A histidine projects from a loop of the target, a PLP-dependent transferase from Bacillaceae, amid a mixture of hydrophobic and charged side chains. An 83-residue helical minibinder is modelled against this surface. The structures and binding effects described here are computational predictions, with no experimental measurement behind them.

Target sequence: MLLYIKLFKFLKGHPKVKDIYYPGDPEHPDYSIMKKQMKQAGGLLSFSLHGTKETAQHFMNQLELIKIAVSLGDTETLIQHPATMTHAVVPEEERLKMGIDNTLLRLSVGLEAWEDLKEDLEQALDKI

Starting binder: GRRRLIERFIEESGKVLAAIARGESLAEVDRLFARAEAVVAEYDPDLAERMRREYLAGRGLPPPEAYRAFDWLQQQVLHELAQ

Backbone model:
């Protein structure tokens, strides 16, 4: 999907984004597993920010179009923060061993216009 | 309600993730999985059966792979529960 490629390139090139994980990225350490499991995922991107757990929480709270949720969406773009949401009960040391760091974010890309998503992400990144 | 069900599922499935990360025995991981499955089965038995099939398909993978496989399964189930 063209929207995916644009979002990936935007985030990968942004100075406040530390790492990005896209299912089609052969350089991802878990590429073979993600490729096998992502056939139904559709619109998932994972990225981490420079900073702390609080940096990631602050970033999410600045989003105006993208919504915070624990689930994947179909038409709406949703974002989650595993360290404080879906993986909060996993001890930090164990999360880190498995690649779920304190700034990792999961973005379920919906059907919004590219420019609207870019604008929302960019303005939120500017505030951290 | 459905929100409380999702919270219970996150808690129980999080315990499975933690056990996999610690390298617990397959028997212990299976036991914890059964608890997470039971939470889903209370709401949607067909979803719980599909969850079990996917879990078994990835059972016994090396811990990093097993963790990521179950992490993905958790996301799929959360998507279904939120519908």
């Amino acid at each position: 999907m063209l929207l995916y490629i644009k979002l990936f390139k935007f985030l990968k090139g942004h100075p406040k984004v530390k790492d990005i994980y896209y299912p089609g990225d052969p350089e991802h350490p878990d590429y073979s597993i993600m490729k096998k499991q992502m056939k139904q995922a559709g619109g998932l991107l994972s990225f981490s920010l420079h900073g702390t757990k609080e940096t990631a929480q602050h970033f999410m709270n600045q989003l105006e179009l993208i919504k915070i949720a624990v689930s994947l969406g179909d038409t709406e773009t949703l974002i989650q923060h595993p360290a404080t949401m879906t993986h909060a009960v996993v001890p930090e040391e164990e999360r880190l061993k498995m690649g779920i760091d304190n700034t990792l974010l999961r973005l379920s890309v919906g059907l919004e216009a590219w420019e609207d998503l870019k604008e929302d992400l960019e303005q939120a990144l500017d505030k951290i | 309600g459905r929100r409380r069900l999702i919270e219970r599922f996150i808690e129980e499935s999080g315990k499975v993730l933690a056990a996999i990360a610690r390298g617990e025995s397959l028997a212990e991981v299976d036991r914890l999985f059964a608890r997470a499955e039971a939470v889903v089965a209370e709401y949607d038995p067909d979803l719980a059966e599909r969850m079990r099939r996917e879990y078994l398909a990835g059972r016994g993978l090396p811990p990093p792979e097993a963790y990521r496989a179950f992490d993905w399964l958790q996301q799929q189930v959360l998507h279904e529960l939120a519908q």

The histidine is the target's His87, and the binder meets the surrounding site with helices 1 and 4. Each trial introduces mutations into the current lead, the best binder so far, beginning with the starting design.

## Trial 1: Ile10Glu/Arg22Asn

Carrying Ile10Glu/Arg22Asn, the modelled complex appears less stable than that of the current lead. In the lead's helix 1, Ile10 rests against the target's Val70 and Thr86, and Arg22 lies along its Glu94. The variant cannot be placed reliably, so its contacts are unknown. A carboxylate beside valine could be costly, as could the shorter reach of asparagine.

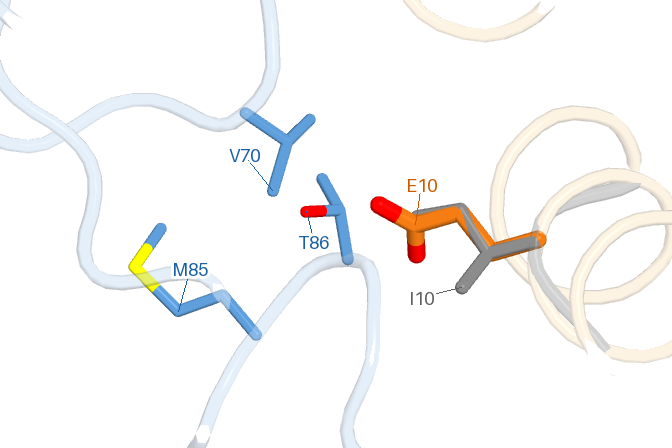
Ile10Glu laid onto the earlier pose near Val70, Met85 and Thr86, with the old side chain gray, the new one orange and target residues blue. Each close-up shows one of several predicted models, with close polar atoms joined by dashes; some don't hold up in repeat predictions, and the text doesn't count them.

## Trial 2: Glu65Val/Arg68Ile

The Glu65Val/Arg68Ile variant shows reduced predicted binding. On helix 4 of the lead, Glu65 touches the target's Ile33 and Arg68 forms a salt bridge with its Asp30. The new binding geometry is uncertain, but isoleucine cannot make that ion pair. Both replacements are also β-branched, which helices tend to disfavor.

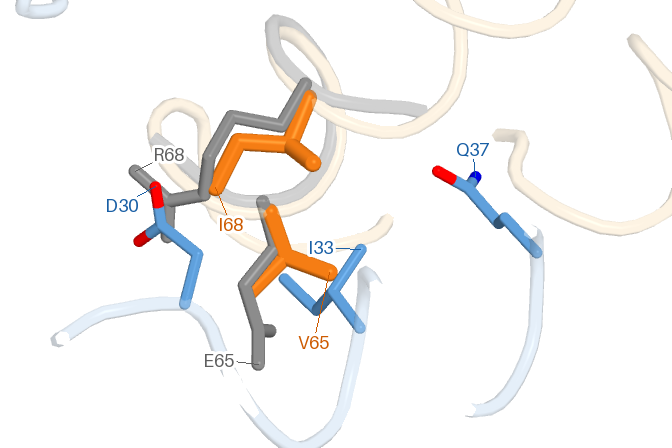
Glu65Val/Arg68Ile laid onto the earlier pose, with the target's Asp30, Ile33 and Gln37.

## Trial 3: Gln75Asp/His79Arg

Against the target, Gln75Asp/His79Arg is predicted to perform worse than the current lead. Gln75, on helix 4, hydrogen-bonds to the target's Gln80. One turn along, His79 contacts the target's Leu72 and bonds to its backbone. No dependable arrangement emerges for the variant; aspartate may be too short for the first role, or arginine too long for the second.

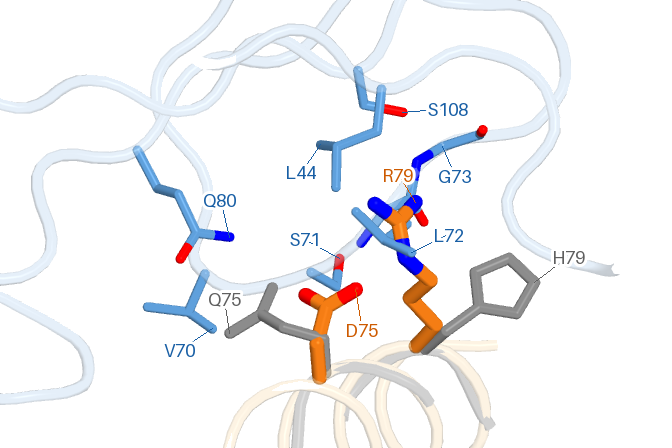
Gln75Asp/His79Arg laid onto the earlier pose, with the target's Val70, Leu72 and Gln80.

## Trial 4: Ile6Tyr/Gln74Val

After Ile6Tyr/Gln74Val, the binder is expected to hold the target more loosely than the current lead does. Ile6 on helix 1 only grazes the target's Val70, while Gln74 on helix 4 hydrogen-bonds to the backbone of the target's Thr86. A valine side chain cannot supply that bond, a plausible cost, although the variant's position is unresolved and the tyrosine may also contribute.

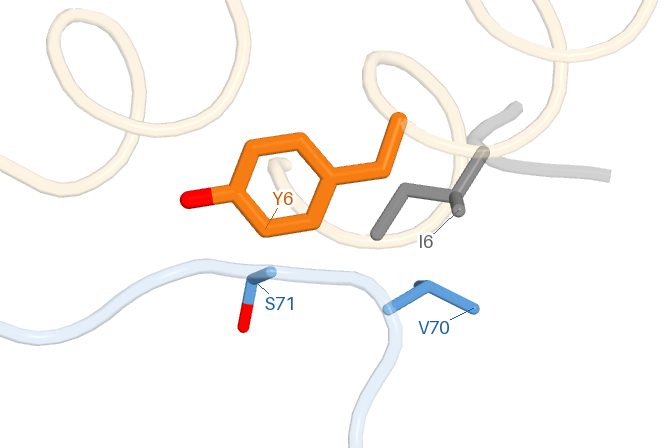
Ile6Tyr beside the target's Val70 and Ser71.

## Trial 5: Arg4Glu/Trp72Leu

Arg4Glu/Trp72Leu likely makes the binder neither tighter nor looser than the current lead, which is retained. Arg4 on helix 1 has no lasting contact with the target, whereas Trp72 on helix 4 lies against the target's Gln37, Ala41 and Leu72. Leucine may preserve enough hydrophobic bulk, but without a trustworthy model of the complex the tie is unexplained.

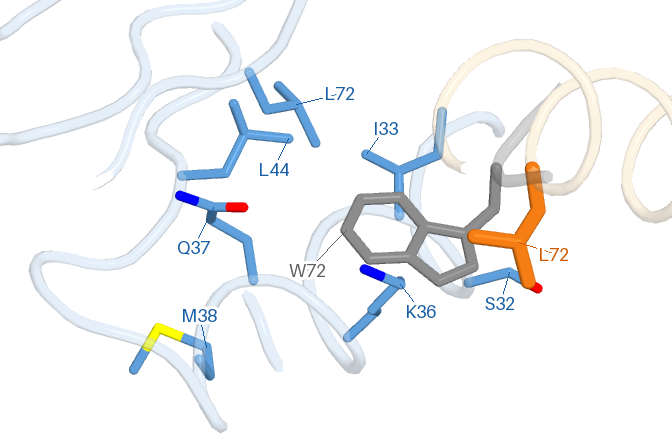
Trp72Leu with the target's Ile33, Lys36, Gln37 and Leu72.

## Trial 6: Glu11Trp/Ala21Gln

With Glu11Trp/Ala21Gln, predicted affinity decreases relative to the current lead. Both positions belong to helix 1, where Glu11 brushes the target's Val89 and Ala21 fits against its Glu94 and Met98. A contact made by a single methyl group may leave little space for glutamine. The variant's placement is unclear, however, and the tryptophan could equally be responsible.

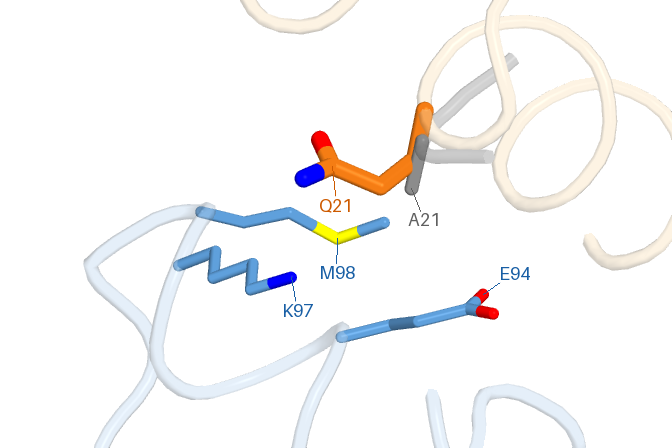
Ala21Gln with the target's Glu94, Lys97 and Met98.

## Trial 7: Asp71Glu

Carrying Asp71Glu, the modelled complex appears less stable than that of the current lead. Asp71 on helix 4 engages two target residues at once, hydrogen-bonding to His87 and forming a salt bridge with Arg106. Glutamate keeps the charge and adds just one methylene. Its contacts cannot be established, but this single change suggests that the carboxylate must sit at a particular distance from the helix.

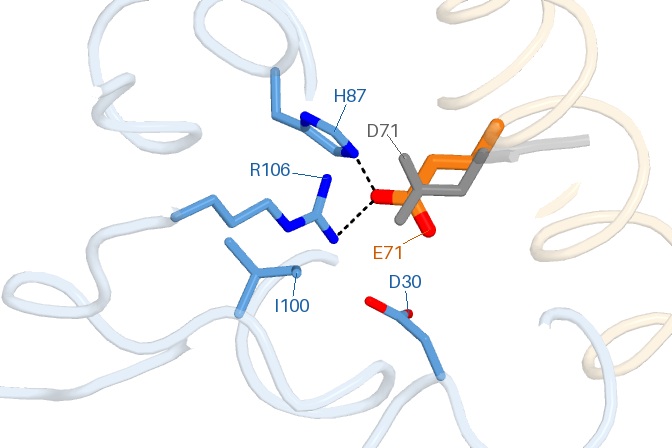
Asp71Glu among the target's Asp30, His87, Ile100 and Arg106.

## Trial 8: Arg22Lys/His79Asn

The Arg22Lys/His79Asn variant shows improved predicted binding and becomes the current lead. Lys22 lies along the target's Glu94 as arginine did, and Asn79 keeps both the contact with the target's Leu72 and the bond to its backbone. Nearby, the binder's Gln75 gains a hydrogen bond to the target's Val70 backbone, while its Gln76 loses one to the target's Gln40.

The smaller asparagine may let helix 4 settle differently against the loop. The direct contacts alone do not explain the gain, and neither mutation can be credited separately.

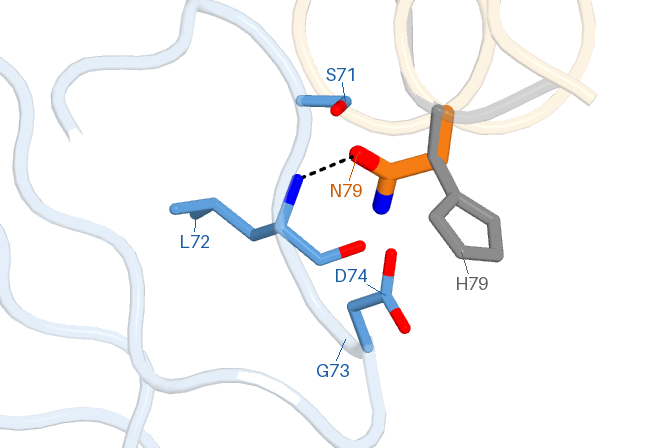
His79Asn beside the target's Ser71, Leu72, Gly73 and Asp74.

## Trial 9: Gly14His/Ala82Thr

Against the target, Gly14His/Ala82Thr is predicted to perform far worse than the current lead. Gly14 on helix 1 skims the target's Val89 and Val90, and Ala82 on helix 4 just reaches its Ser71. The variant has no well-defined binding mode. Light contact need not mean spare room: a glycine may be what allows a helix to approach a loop closely.

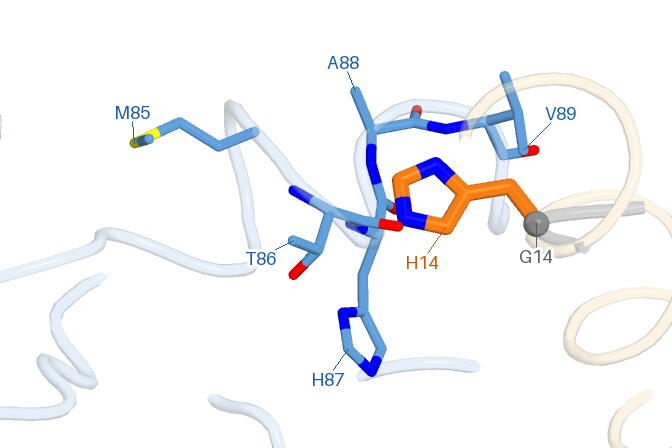
Gly14His laid onto the earlier pose, with the target's Thr86, His87 and Val89.

## Trial 10: Gly14Tyr/Pro64Phe

After Gly14Tyr/Pro64Phe, the binder is expected to hold the target much more loosely than the current lead does. One ring replaces the glycine facing the target's Val89 and Val90, and another replaces a helix 4 proline at the fringe of the target's Met98. Again the complex cannot be modelled with confidence. Two large losses with a ring at binder position 14 suggest crowding there, although each includes a second mutation.

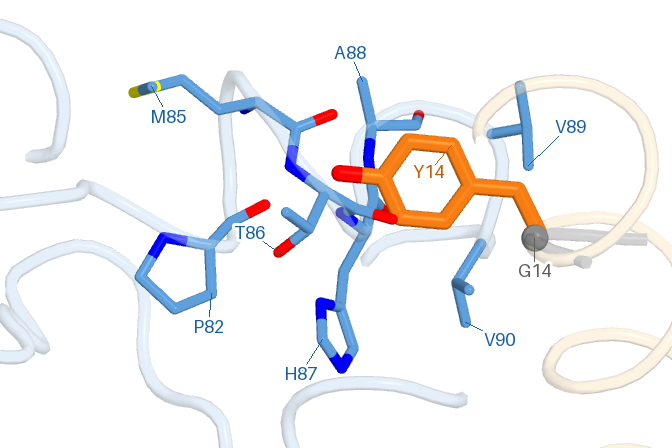
Gly14Tyr laid onto the earlier pose, with the target's Thr86, His87, Val89 and Val90.

## Trial 11: Pro64Lys

Pro64Lys likely makes a tighter binder than the current lead, and it is carried forward. Where proline made only glancing contact with the target's Met98, lysine lies properly against it. The methylene chain of lysine can serve as a hydrophobic surface while its charged tip remains in water, which plausibly accounts for the gain.

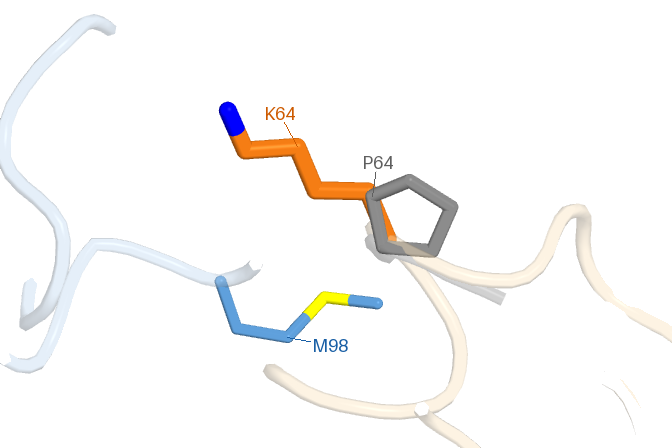
Pro64Lys beside the target's Met98.

## Trial 12: Asn79Leu

With Asn79Leu, predicted affinity falls sharply relative to the current lead. Asn79 both touches the target's Leu72 and hydrogen-bonds to its backbone. Leucine has a similar shape and might seem a natural partner for another leucine, but its side chain cannot hydrogen-bond. Although the variant's geometry is undetermined, the result suggests that this position needs a polar group.

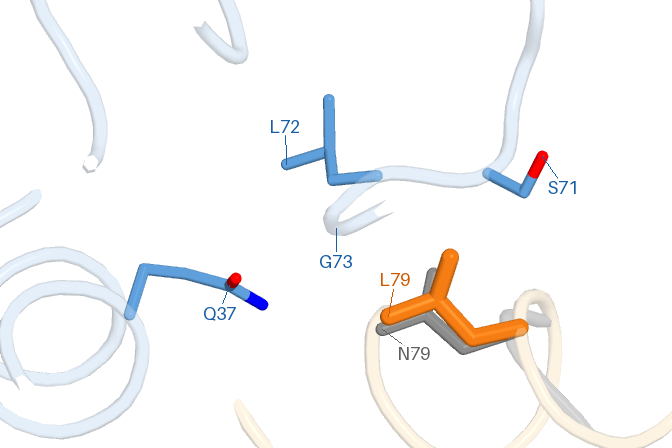
Asn79Leu laid onto the earlier pose, with the target's Ser71, Leu72 and Gly73.

## Trial 13: Pro63Ile/Asp71Leu

Carrying Pro63Ile/Asp71Leu, the modelled complex appears far less stable than that of the current lead. Pro63 on helix 4 has only marginal contact with the target's Met98. Asp71 sits near the like-charged Asp30 of the target, and leucine would relieve that repulsion, but it would also give up the bonds to His87 and Arg106. With no reliable structure and a second mutation present, losing those bonds is a likely but unproven cause.

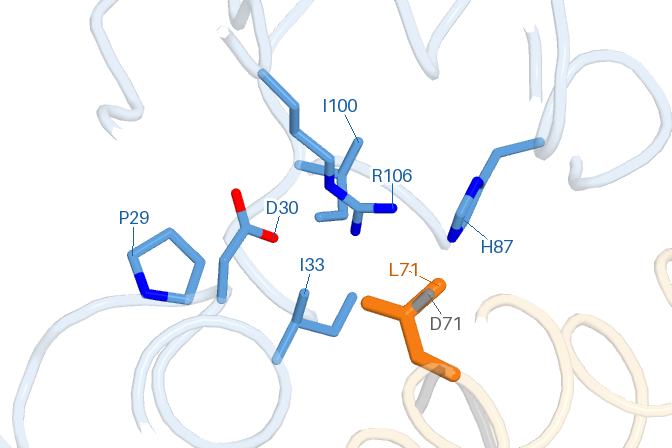
Asp71Leu laid onto the earlier pose, with the target's Asp30, His87 and Arg106.

## Trial 14: Arg52Lys/Tyr67Phe

The Arg52Lys/Tyr67Phe variant shows greatly improved predicted binding and takes over as the current lead. Position 52, on helix 3, makes no persistent target contact with either side chain. On helix 4, Tyr67 touched the target's Met98, whereas Phe67 nestles against His87, Met98 and Ile100 together.

Without a hydroxyl that needs water or a bonding partner, the ring may sit more comfortably in this largely nonpolar patch. The contacts point to Phe67, though an indirect contribution from Lys52 cannot be excluded.

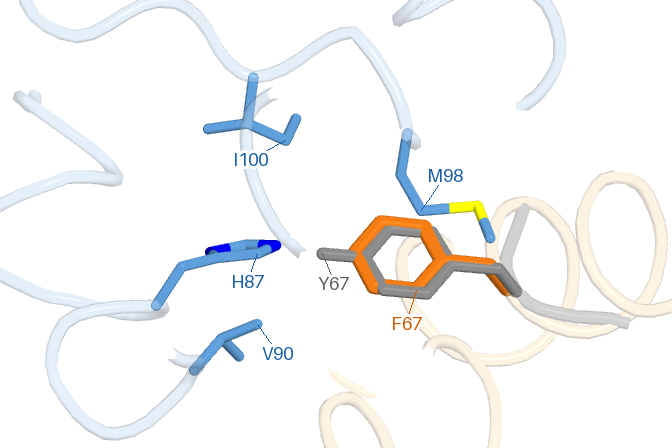
Tyr67Phe among the target's His87, Val90, Met98 and Ile100.

## Trial 15: Phe67Leu

Against the target, Phe67Leu is predicted to perform worse than the current lead. Leucine keeps the contact with the target's Met98 but loses His87 and Ile100. The surroundings shift too: the binder's Ala21 and Lys64 part from Met98 and its Lys22 from Pro91, while its Leu17 picks up Val90 and its Asp71 picks up Met98. Hydrophobicity alone seems insufficient, and the breadth of the ring probably matters.

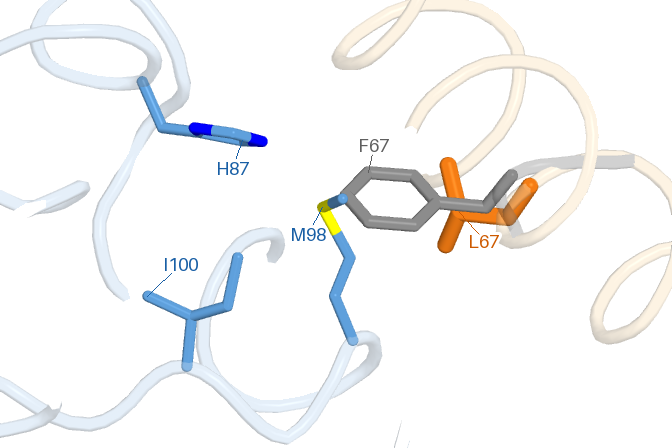
Phe67Leu with the target's His87, Met98 and Ile100.

## Trial 16: Phe67Tyr/Val77Thr

After Phe67Tyr/Val77Thr, the binder is expected to hold the target far more loosely than the current lead does. The restored tyrosine reaches the target's Met98 and Ile100 but no longer contacts His87. Position 77, also on helix 4, stays clear of the target, although threonine there could affect the binder's own fold. Together with trial 14, the result suggests that a hydroxyl on this ring is unwelcome.

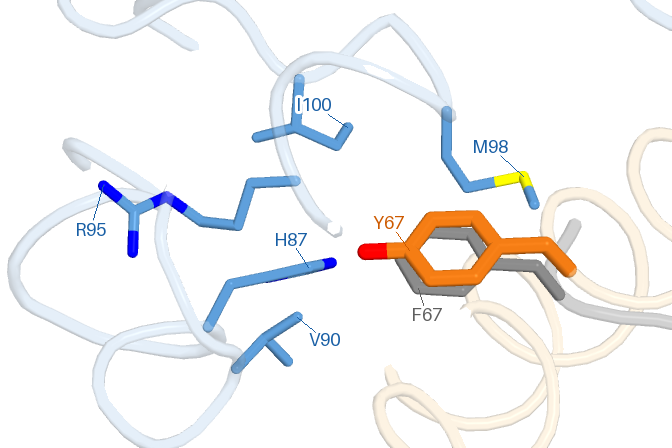
Phe67Tyr among the target's His87, Val90, Arg95, Met98 and Ile100.

## Trial 17: Lys22Arg/Asp71Tyr

Lys22Arg/Asp71Tyr likely makes a much looser binder than the current lead. Lys22, now lying against the target's Pro91 and Glu94, reverts to its starting identity, while a bulky neutral ring replaces the carboxylate serving the target's His87 and Arg106. The variant's contacts cannot be read reliably. Tyrosine is the likelier cause, since it cannot form the salt bridge and the other replacements of Asp71 also accompany predicted losses.

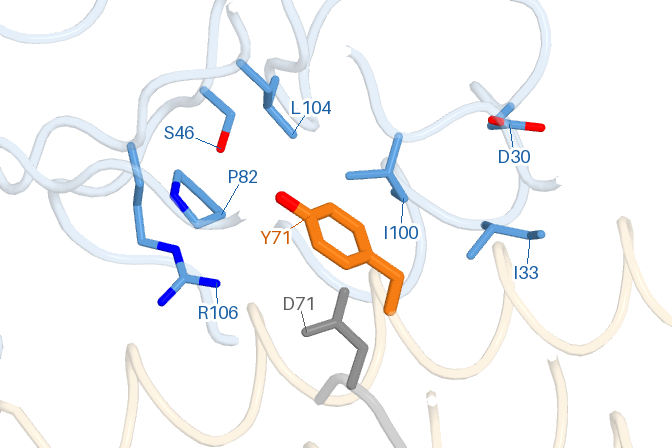
Asp71Tyr among the target's Asp30, Ile33, Ile100 and Arg106.

## Trial 18: Glu11Trp/Gln75Leu

With Glu11Trp/Gln75Leu, predicted affinity drops far below that of the current lead. Trp11 turns a slight touch on the target's Val89 into a fuller contact. Leu75 still lies against the target's Leu72, but loses glutamine's hydrogen bonds to Gln80 and the Val70 backbone. The added hydrophobic contact probably fails to repay those bonds, though tryptophan, also present in trial 6, may carry a cost of its own.

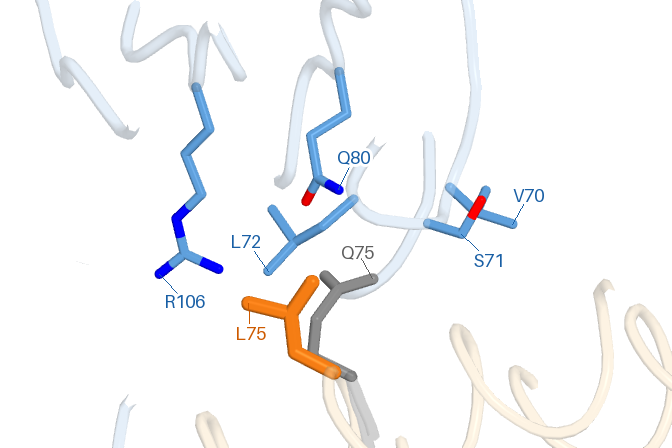
Gln75Leu with the target's Val70, Leu72 and Gln80.

## Trial 19: Asn79Gln/Ala82Leu

Carrying Asn79Gln/Ala82Leu, the modelled complex appears far less stable than that of the current lead. Gln79 preserves the hydrogen bond to the target's Leu72 backbone but loses the close fit against that residue. Leu82 merely grazes the target's Val70 and Ser71, adding little to alanine's contact. The larger side chains may keep this end of helix 4 from seating well, but these modest contact changes do not fully explain so large a loss.

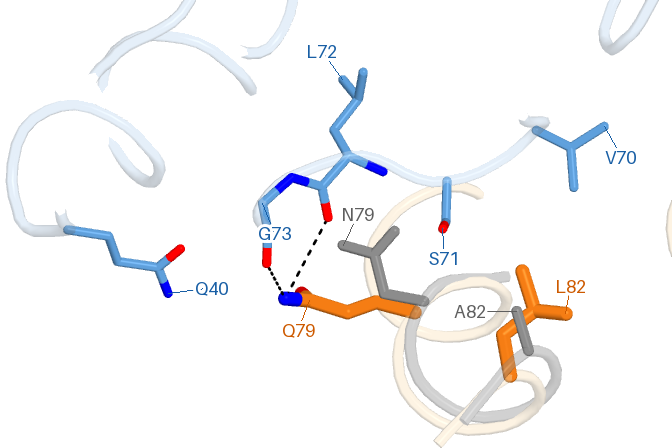
Asn79Gln/Ala82Leu with the target's Gln40, Val70, Ser71, Leu72 and Gly73.

## The resulting design

The best design overall comes from trial 14 and carries Arg22Lys/Arg52Lys/Pro64Lys/Tyr67Phe/His79Asn. It is predicted to bind far better than the starting design, and its interface is modelled with confidence.

Final binder: GRRRLIERFIEESGKVLAAIAKGESLAEVDRLFARAEAVVAEYDPDLAERMKREYLAGRGLPPKEAFRAFDWLQQQVLNELAQ

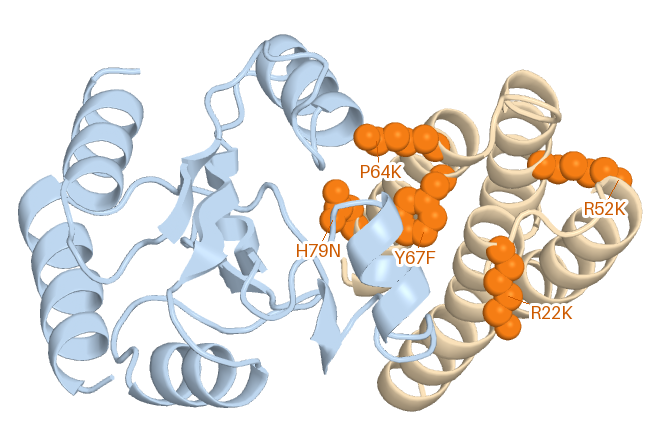
The whole final complex, with the target pale blue, the binder pale orange and side chains that differ from the start as orange spheres.

## What the target wants

The predictions favor a helix 4 that combines one well-fitted aromatic ring with a row of polar side chains of the proper length. Phenylalanine at binder position 67 spans the target's His87, Met98 and Ile100, with Lys64 adding cover on Met98. Aspartate at 71 pairs with the target's His87 and Arg106, and even glutamate is a poorer substitute. The amides of the binder's Gln74, Gln75 and Asn79 bond to the target's backbone at Thr86, Val70 and Leu72 respectively, and Gln75 also reaches Gln80.

Nonpolar support, less thoroughly tested, comes from the binder's Trp72, now against the target's Ile33 and Lys36, and from its Leu78 against Val70. On helix 1, Ile10, Leu17, Ala18, Ala21 and Lys22 cover the target's Val70 and its stretch from Thr86 to Met98.

The predictions disfavor leucine or tyrosine in place of the binder's Phe67, any tested replacement of Asp71, and hydrophobic substitutes for the three amides. They also favor keeping binder positions 14, 21 and 82 small, although that evidence comes entirely from paired mutations.